# Shaping a minibinder for the chloroplast ATP synthase epsilon chain

The target is the epsilon chain of chloroplast ATP synthase from Cyanidium caldarium. Its site centers on a largely hydrophobic patch of beta strands, bordered by loops and charged residues.

Target sequence: MALTVKVITPDRVVWKKTVEEIILPSSTGQLGILMNHAPLLTALDIGVMRARMVNTWVPLVLLGGFAQIDNNLVTIIVSDAEEVKAIDEEEANKLLAASLANMEKAQSNREKIESMQNLRRARARMQAILSLK

Starting minibinder, 66 residues in three helices: GEEEEDRVFIRLARAYKAGQGDEMYRLAGELPDPERAARMQARITDLLAVYNKEQEAEEEEEEEDQ

The predicted pose of the binder on its target:
Amino acid sequence: MALTVKVITPDRVVWKKTVEEIILPSSTGQLGILMNHAPLLTALDIGVMRARMVNTWVPLVLLGGFAQIDNNLVTIIVSDAEEVKAIDEEEANKLLAASLANMEKAQSNREKIESMQNLRRARARMQAILSLK
Amino acid sequence: GEEEEDRVFIRLARAYKAGQGDEMYRLAGELPDPERAARMQARITDLLAVYNKEQEAEEEEEEEDQ
């Protein structure tokens, strides 16, 4: 018995797998889903989803959205998703450094909100890369 | 619902990214399983209530005139 997980973006279904466990970046914190979890819809923050397949964890960066859990079906609808293999670690490190610097420069409320979102994305990308090491 | 359901989900993701809450609700009703459609619509209603409050606060922030 397993979970069927779909990750959907505006362009396509980017991920469709049968997995044993999934950990979602819910707005209220990390949310672990196993078989026969109660029905739920939750908002997702910018963060890393982790899916466990037979002794292997696969990370996916999610850029905000929501997830519905129902009858061992996990439907994840997001603004965008990034596979770790598509992320250049050197570029991710540079982006993280730039995002931290921009946080220090932000003065207006808009700049603070934008810089925080950019930092969350940069951290999620690095977290996903590091989870494979 | 295989391919038909996926097409609805892709349109839902587009509406979500565009901030189109009414369209999200309408699209959820197009899911082929009526029970899943009703559950998704009800849950989208709850999601949109929170999202709309956050959007109103951001939109009152300030205009960048010119």
């Amino acid at each position: 018995m397993a979970l069927t997980v779909k990750v959907i973006t505006p362009d396509r279904v980017v991920w469709k797998k049968t997995v044993e466990e999934i950990i979602l970046p819910s707005s209220t914190g990390q949310l672990g889903i196993l078989m026969n979890h109660a029905p739920l819809l939750t908002a997702l923050d910018i963060g890393v989803m982790r899916a466990r397949m037979v002794n292997t964890w696969v990370p996916l960066v999610l850029l905000g959205g929501f997830a519905q859990i129902d009858n061992n079906l996990v439907t994840i609808i997001v603004s965008d998703a990034e596979e770790v293999k598509a992320i250049d670690e050197e570029e991710a490190n540079k982006l993280l450094a730039a995002s931290l610097a921009n946080m220090e420069k932000a003065q207006s409320n808009r700049e603070k909100i934008e810089s925080m979102q950019n930092l969350r994305r940069a951290r999620a990308r690095m977290q996903a890369i590091l989870s494979l090491k | 619902g295989e391919e038909e359901e996926d097409r609805v989900f892709i349109r839902l993701a587009r509406a979500y990214k565009a901030g189109q809450g009414d369209e999200m609700y309408r699209l959820a009703g197009e899911l082929p399983d009526p029970e899943r459609a009703a559950r998704m619509q009800a849950r989208i209603t709850d999601l949109l209530a929170v999202y709309n409050k956050e959007q109103e606060a951001e939109e009152e922030e300030e205009e960048e005139d010119q």

On binder helix 1, F9, I10, L12 and A13 cover the area around target I8 and I77, while D6 forms a salt bridge with target K6. On helix 3, L47 rests against target A43 and F66, and R39 pairs with target D70.

All structures and binding effects here are computed, with none measured. Each round mutates the incumbent, the best design so far, and is compared with it.

## Round 1: L12→I

The L12→I mutation is predicted to be harmless, with no real gain. Both isomers reach target I77 from helix 1, which suggests that either branching pattern suits this spot. The starting design remains the incumbent.

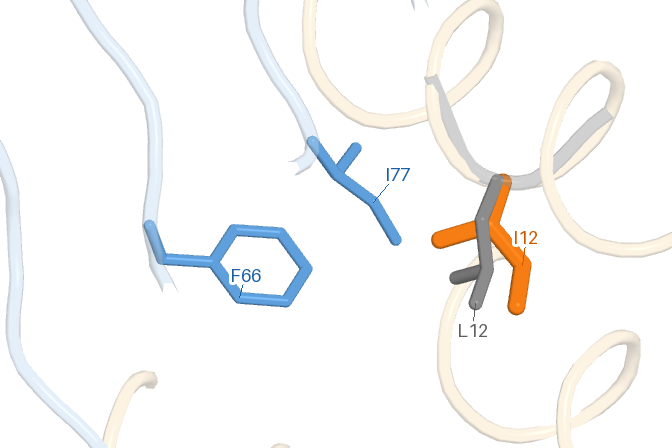
L12→I beside target F66 and I77, with the old side chain in gray, the new one in orange and target residues in blue. Throughout, dashed lines are the polar contacts of just the one model drawn; the text goes by what most predictions agree on, which may be fewer bonds.

## Round 2: D6→M/L12→V/R39→Y

D6→M/L12→V/R39→Y ranks far lower and is dropped. Neutral side chains replace the salt bridge partners of target K6 and D70, and valine offers less reach toward target I77. Losing those charge pairs could matter, but the binder cannot be placed reliably, so its new contacts are unknown.

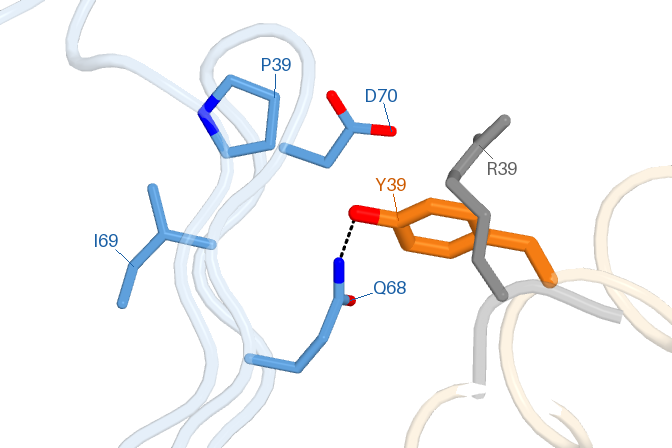
R39→Y with target P39, Q68, I69 and D70.

## Round 3: D6→Y/Y16→I/R36→T

The combination D6→Y/Y16→I/R36→T is predicted to be very damaging, and the incumbent stays. Binder Y6 hydrogen bonds to target K6 but cannot offset its charge. Binder I16 still touches target G65 and F66, yet lacks tyrosine's hydrogen bond to the G65 backbone. Binder position 36 only grazes the target before and after. The whole binder also shifts, taking I10 and A13 off target I8, so blame is hard to assign.

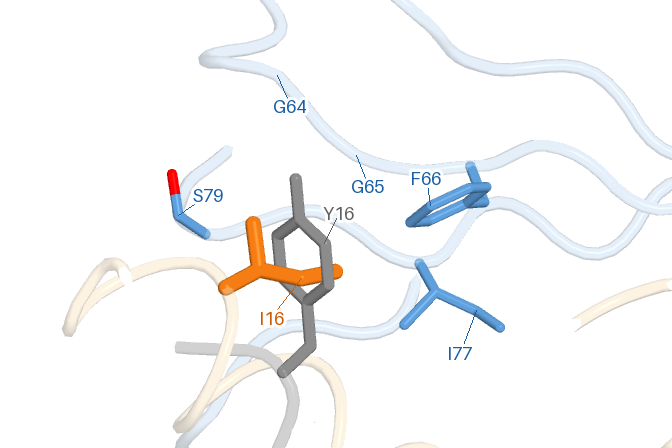
Y16→I with target G64, G65, F66, I77 and S79.

## Round 4: D6→W/F9→I/R43→L

With D6→W/F9→I/R43→L, the design ranks far lower and is discarded. It gives up an acid paired with target K6, an aromatic ring lying across target I8, T75 and I77, and an arginine resting on target L41. The modelled complex is too uncertain to show what the replacements do.

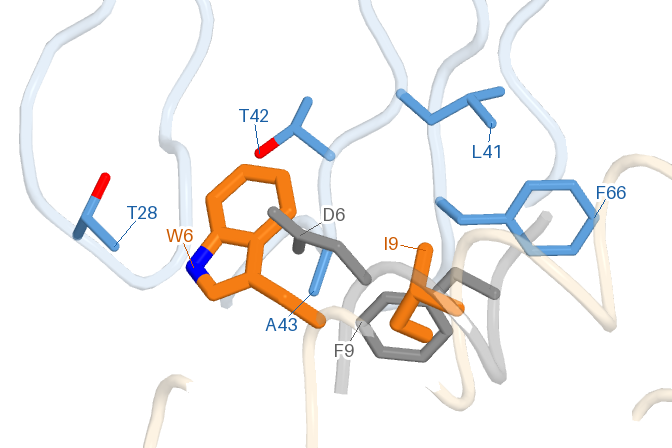
D6→W/F9→I, with the old binder laid onto the new pose, and target T28, L41, T42, A43 and F66.

## Round 5: L12→I/R43→G/I44→L

L12→I/R43→G/I44→L ranks higher and becomes the incumbent. Binder I12 now touches target F66 as well as I77. On helix 3, L44 also reaches F66, whereas I44 had no consistent partner, and G43 gives up most of the contact with target L41. Closer aliphatic packing around the F66 ring may explain the gain. Since L12→I alone changes little, the helix 3 mutations probably contribute.

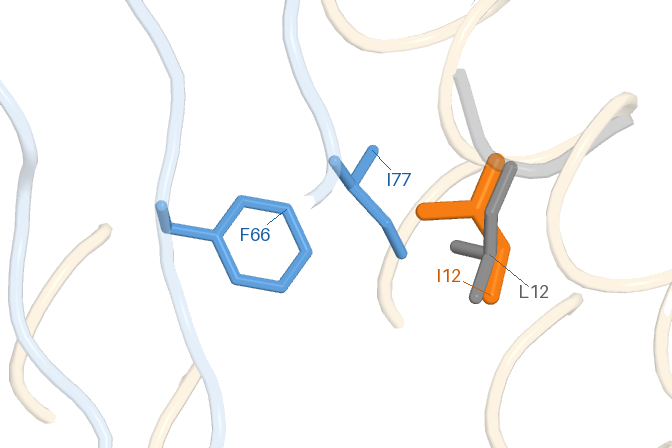
L12→I with target F66 and I77.

## Round 6: F9→L/E58→L/E61→A

Together, F9→L/E58→L/E61→A are predicted to be advantageous, and all three carry forward. The smaller binder L9 keeps target I8 and T75 but lets go of I77.

The other two mutations sit near the end of helix 3, facing a target helix. L58 meets target I113 as the glutamate did, and A61 trades a hydrogen bond to target N109 for packing against N109 and R110. Nonpolar contact may suit this surface, though no single mutation can be credited.

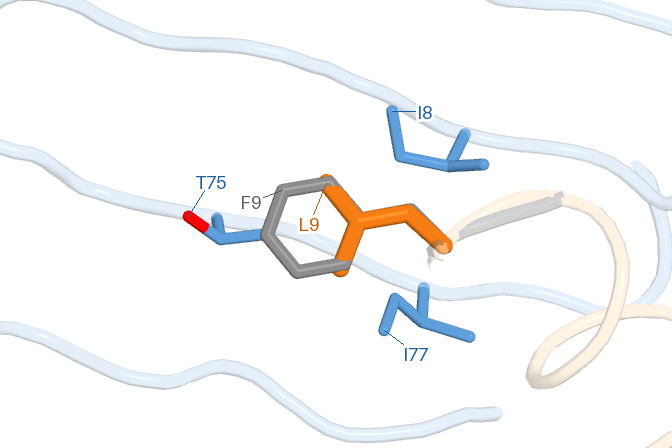
F9→L with target I8, T75 and I77.

## Round 7: R39→E/M40→I/L58→E

R39→E/M40→I/L58→E is predicted to be tolerated, leaving the incumbent in place. Binder E39 puts a like charge beside target D70 where there was a salt bridge, I40 keeps target Q68 but loses F66, and E58 leaves target I113. New contacts from the binder's tail, including a salt bridge from E62 to target R110, may compensate.

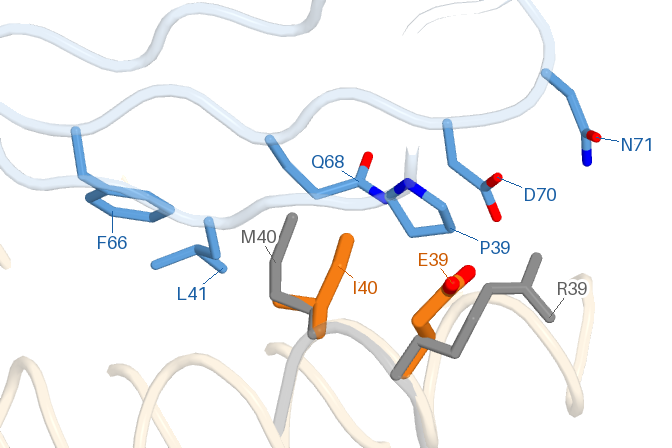
R39→E/M40→I with target L41, F66, Q68 and D70.

## Round 8: I10→M/R14→V/R36→Y

The ranking hardly moves with I10→M/R14→V/R36→Y, and the set is not kept. Binder M10 holds target I8 and R12 but loses P10. Binder V14 still touches that proline, though it cannot hydrogen bond to the backbone as arginine did. On helix 3, Y36 keeps a hydrogen bond to target T75 and swaps the one to Q68 for packing against Q68 and L73. Gains and losses plausibly cancel.

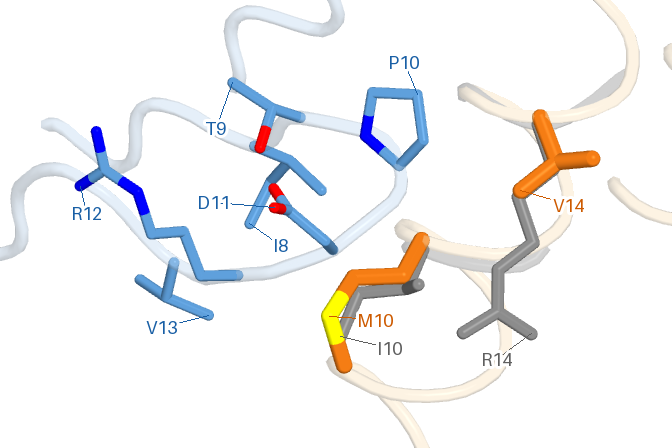
I10→M/R14→V along target residues I8 through V13.

## Round 9: A13→M

On its own, A13→M is predicted to be harmful, so alanine stays. Its methyl group nestles against target I8, T9 and P10. Methionine loses I8 and stretches to target I77, V78 and S79, while binder I12 comes off I77. The longer side chain touches more of the target but seems to disturb a close fit.

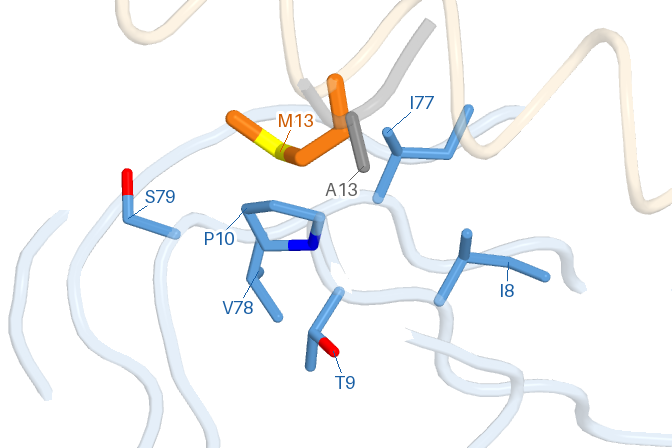
A13→M with target I8, T9, P10, I77, V78 and S79.

## Round 10: L47→F

L47→F ranks slightly higher and gives the new incumbent. Phenylalanine on helix 3 retains leucine's contacts with target L41, A43 and F66 and adds G65. The broader ring probably covers this nonpolar patch a little more fully.

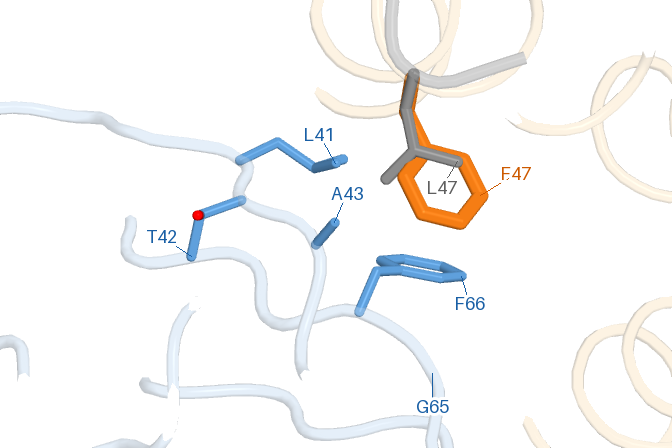
L47→F with target L41, T42, A43, G65 and F66.

## Round 11: L44→M

Next, L44→M is predicted to be harmless but no improvement, and leucine is retained. Methionine keeps target F66 and loses L41, while the nearby binder F47 slips off target G65. Either hydrophobic side chain appears adequate against F66.

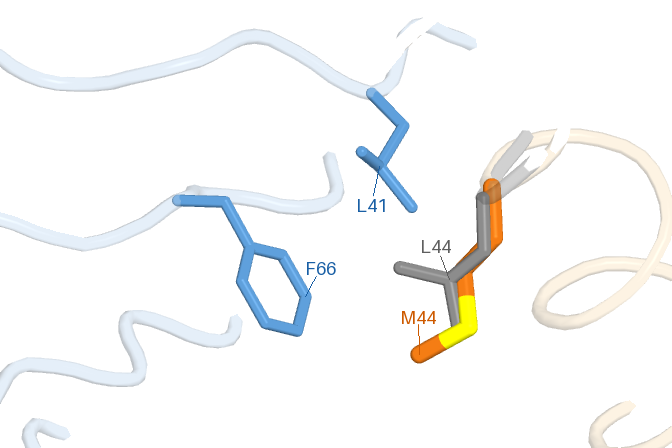
L44→M with target L41 and F66.

## Round 12: I10→W/A13→W/K17→Y

I10→W/A13→W/K17→Y is predicted to be strongly damaging and is set aside. Binder W10 loses target R12 but hydrogen bonds to the T9 backbone. Binder W13 leaves target I8 and T9 for I77, V78 and S79, and Y17 only brushes target S79, where lysine lay against both P10 and S79. Binder L9 also loses target I8 and T75. Three aromatic rings probably crowd this face of helix 1, in keeping with the result for A13→M.

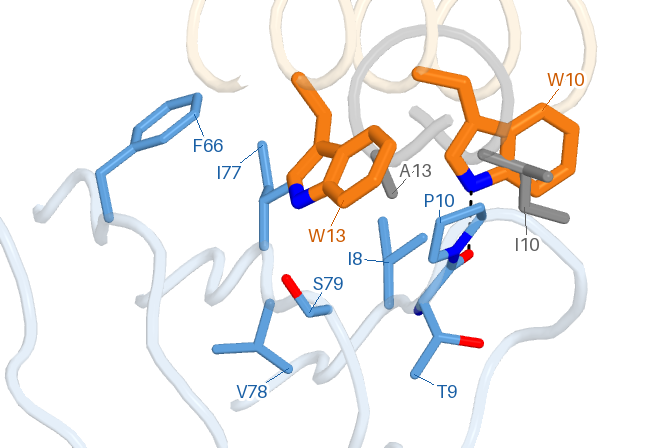
I10→W/A13→W with target I8, T9, P10, I77, V78 and S79.

## Round 13: D65→E

D65→E ranks about level with the incumbent, which stays. Either acid at the binder's tail hydrogen bonds to target S108 and forms a salt bridge with R110, which may be why little changes. The longer glutamate also approaches the like charge of target E111, at no evident net cost.

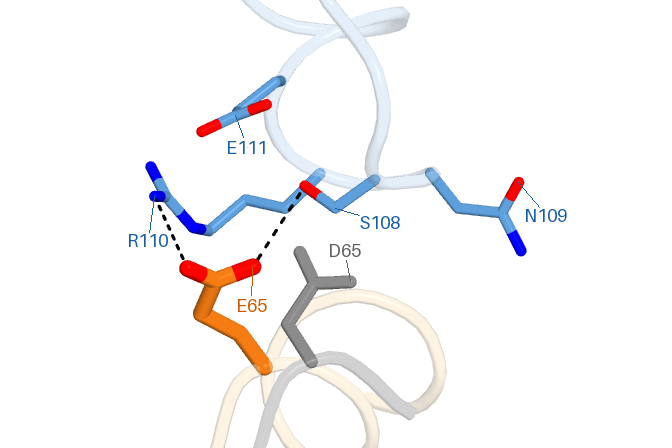
D65→E with target S108, N109, R110 and E111.

## Round 14: V8→I/Y25→F/L58→E

The set V8→I/Y25→F/L58→E is predicted to be tolerated, without displacing the incumbent. Binder positions 8 and 25, on helices 1 and 2, make no lasting target contact in either form. Binder E58 still lies against target I113 and adds a hydrogen bond to Q117, which suggests that leucine is not essential there.

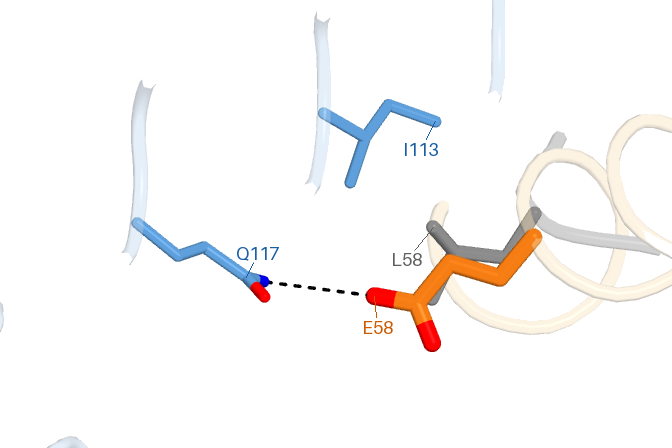
L58→E with target I113 and Q117.

## The top-ranked design

The best design is the one from round 10, carrying F9→L/L12→I/R43→G/I44→L/L47→F/E58→L/E61→A. It ranks far higher than the start, and its interface is predicted with confidence.

Final sequence: GEEEEDRVLIRIARAYKAGQGDEMYRLAGELPDPERAARMQAGLTDFLAVYNKEQEALEEAEEEDQ

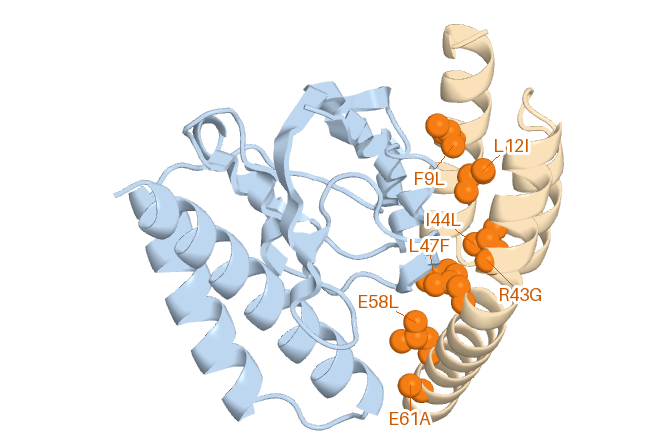
The whole final complex, with the target in pale blue, the binder in pale orange and side chains that differ from the start as orange spheres.

## What this target wants from a binder

The predictions favor a close hydrophobic fit across the target's strands. On binder helix 1, that means medium aliphatic side chains at 9, 10 and 12 over target I8, T75 and I77, and a small alanine at 13. On helix 3, leucine or methionine at 44 covers target F66, and phenylalanine has a slight edge over leucine at 47.

Around this core, the favored design pairs binder D6 with target K6 and hydrogen bonds binder Y16 to the target G65 backbone. Every variant lacking either residue ranks far lower, though always with other mutations present, so keeping them is a precaution. At the binder's tail, either acid at 65 can pair with target R110. Binder positions 14, 36, 39, 40 and 58 look more permissive, at least in some combinations.

The clearest thing to avoid is bulk at binder position 13, alone or flanked by new aromatic residues. The predictions favor a helix 1 that can sit snugly against target I8, T9 and P10.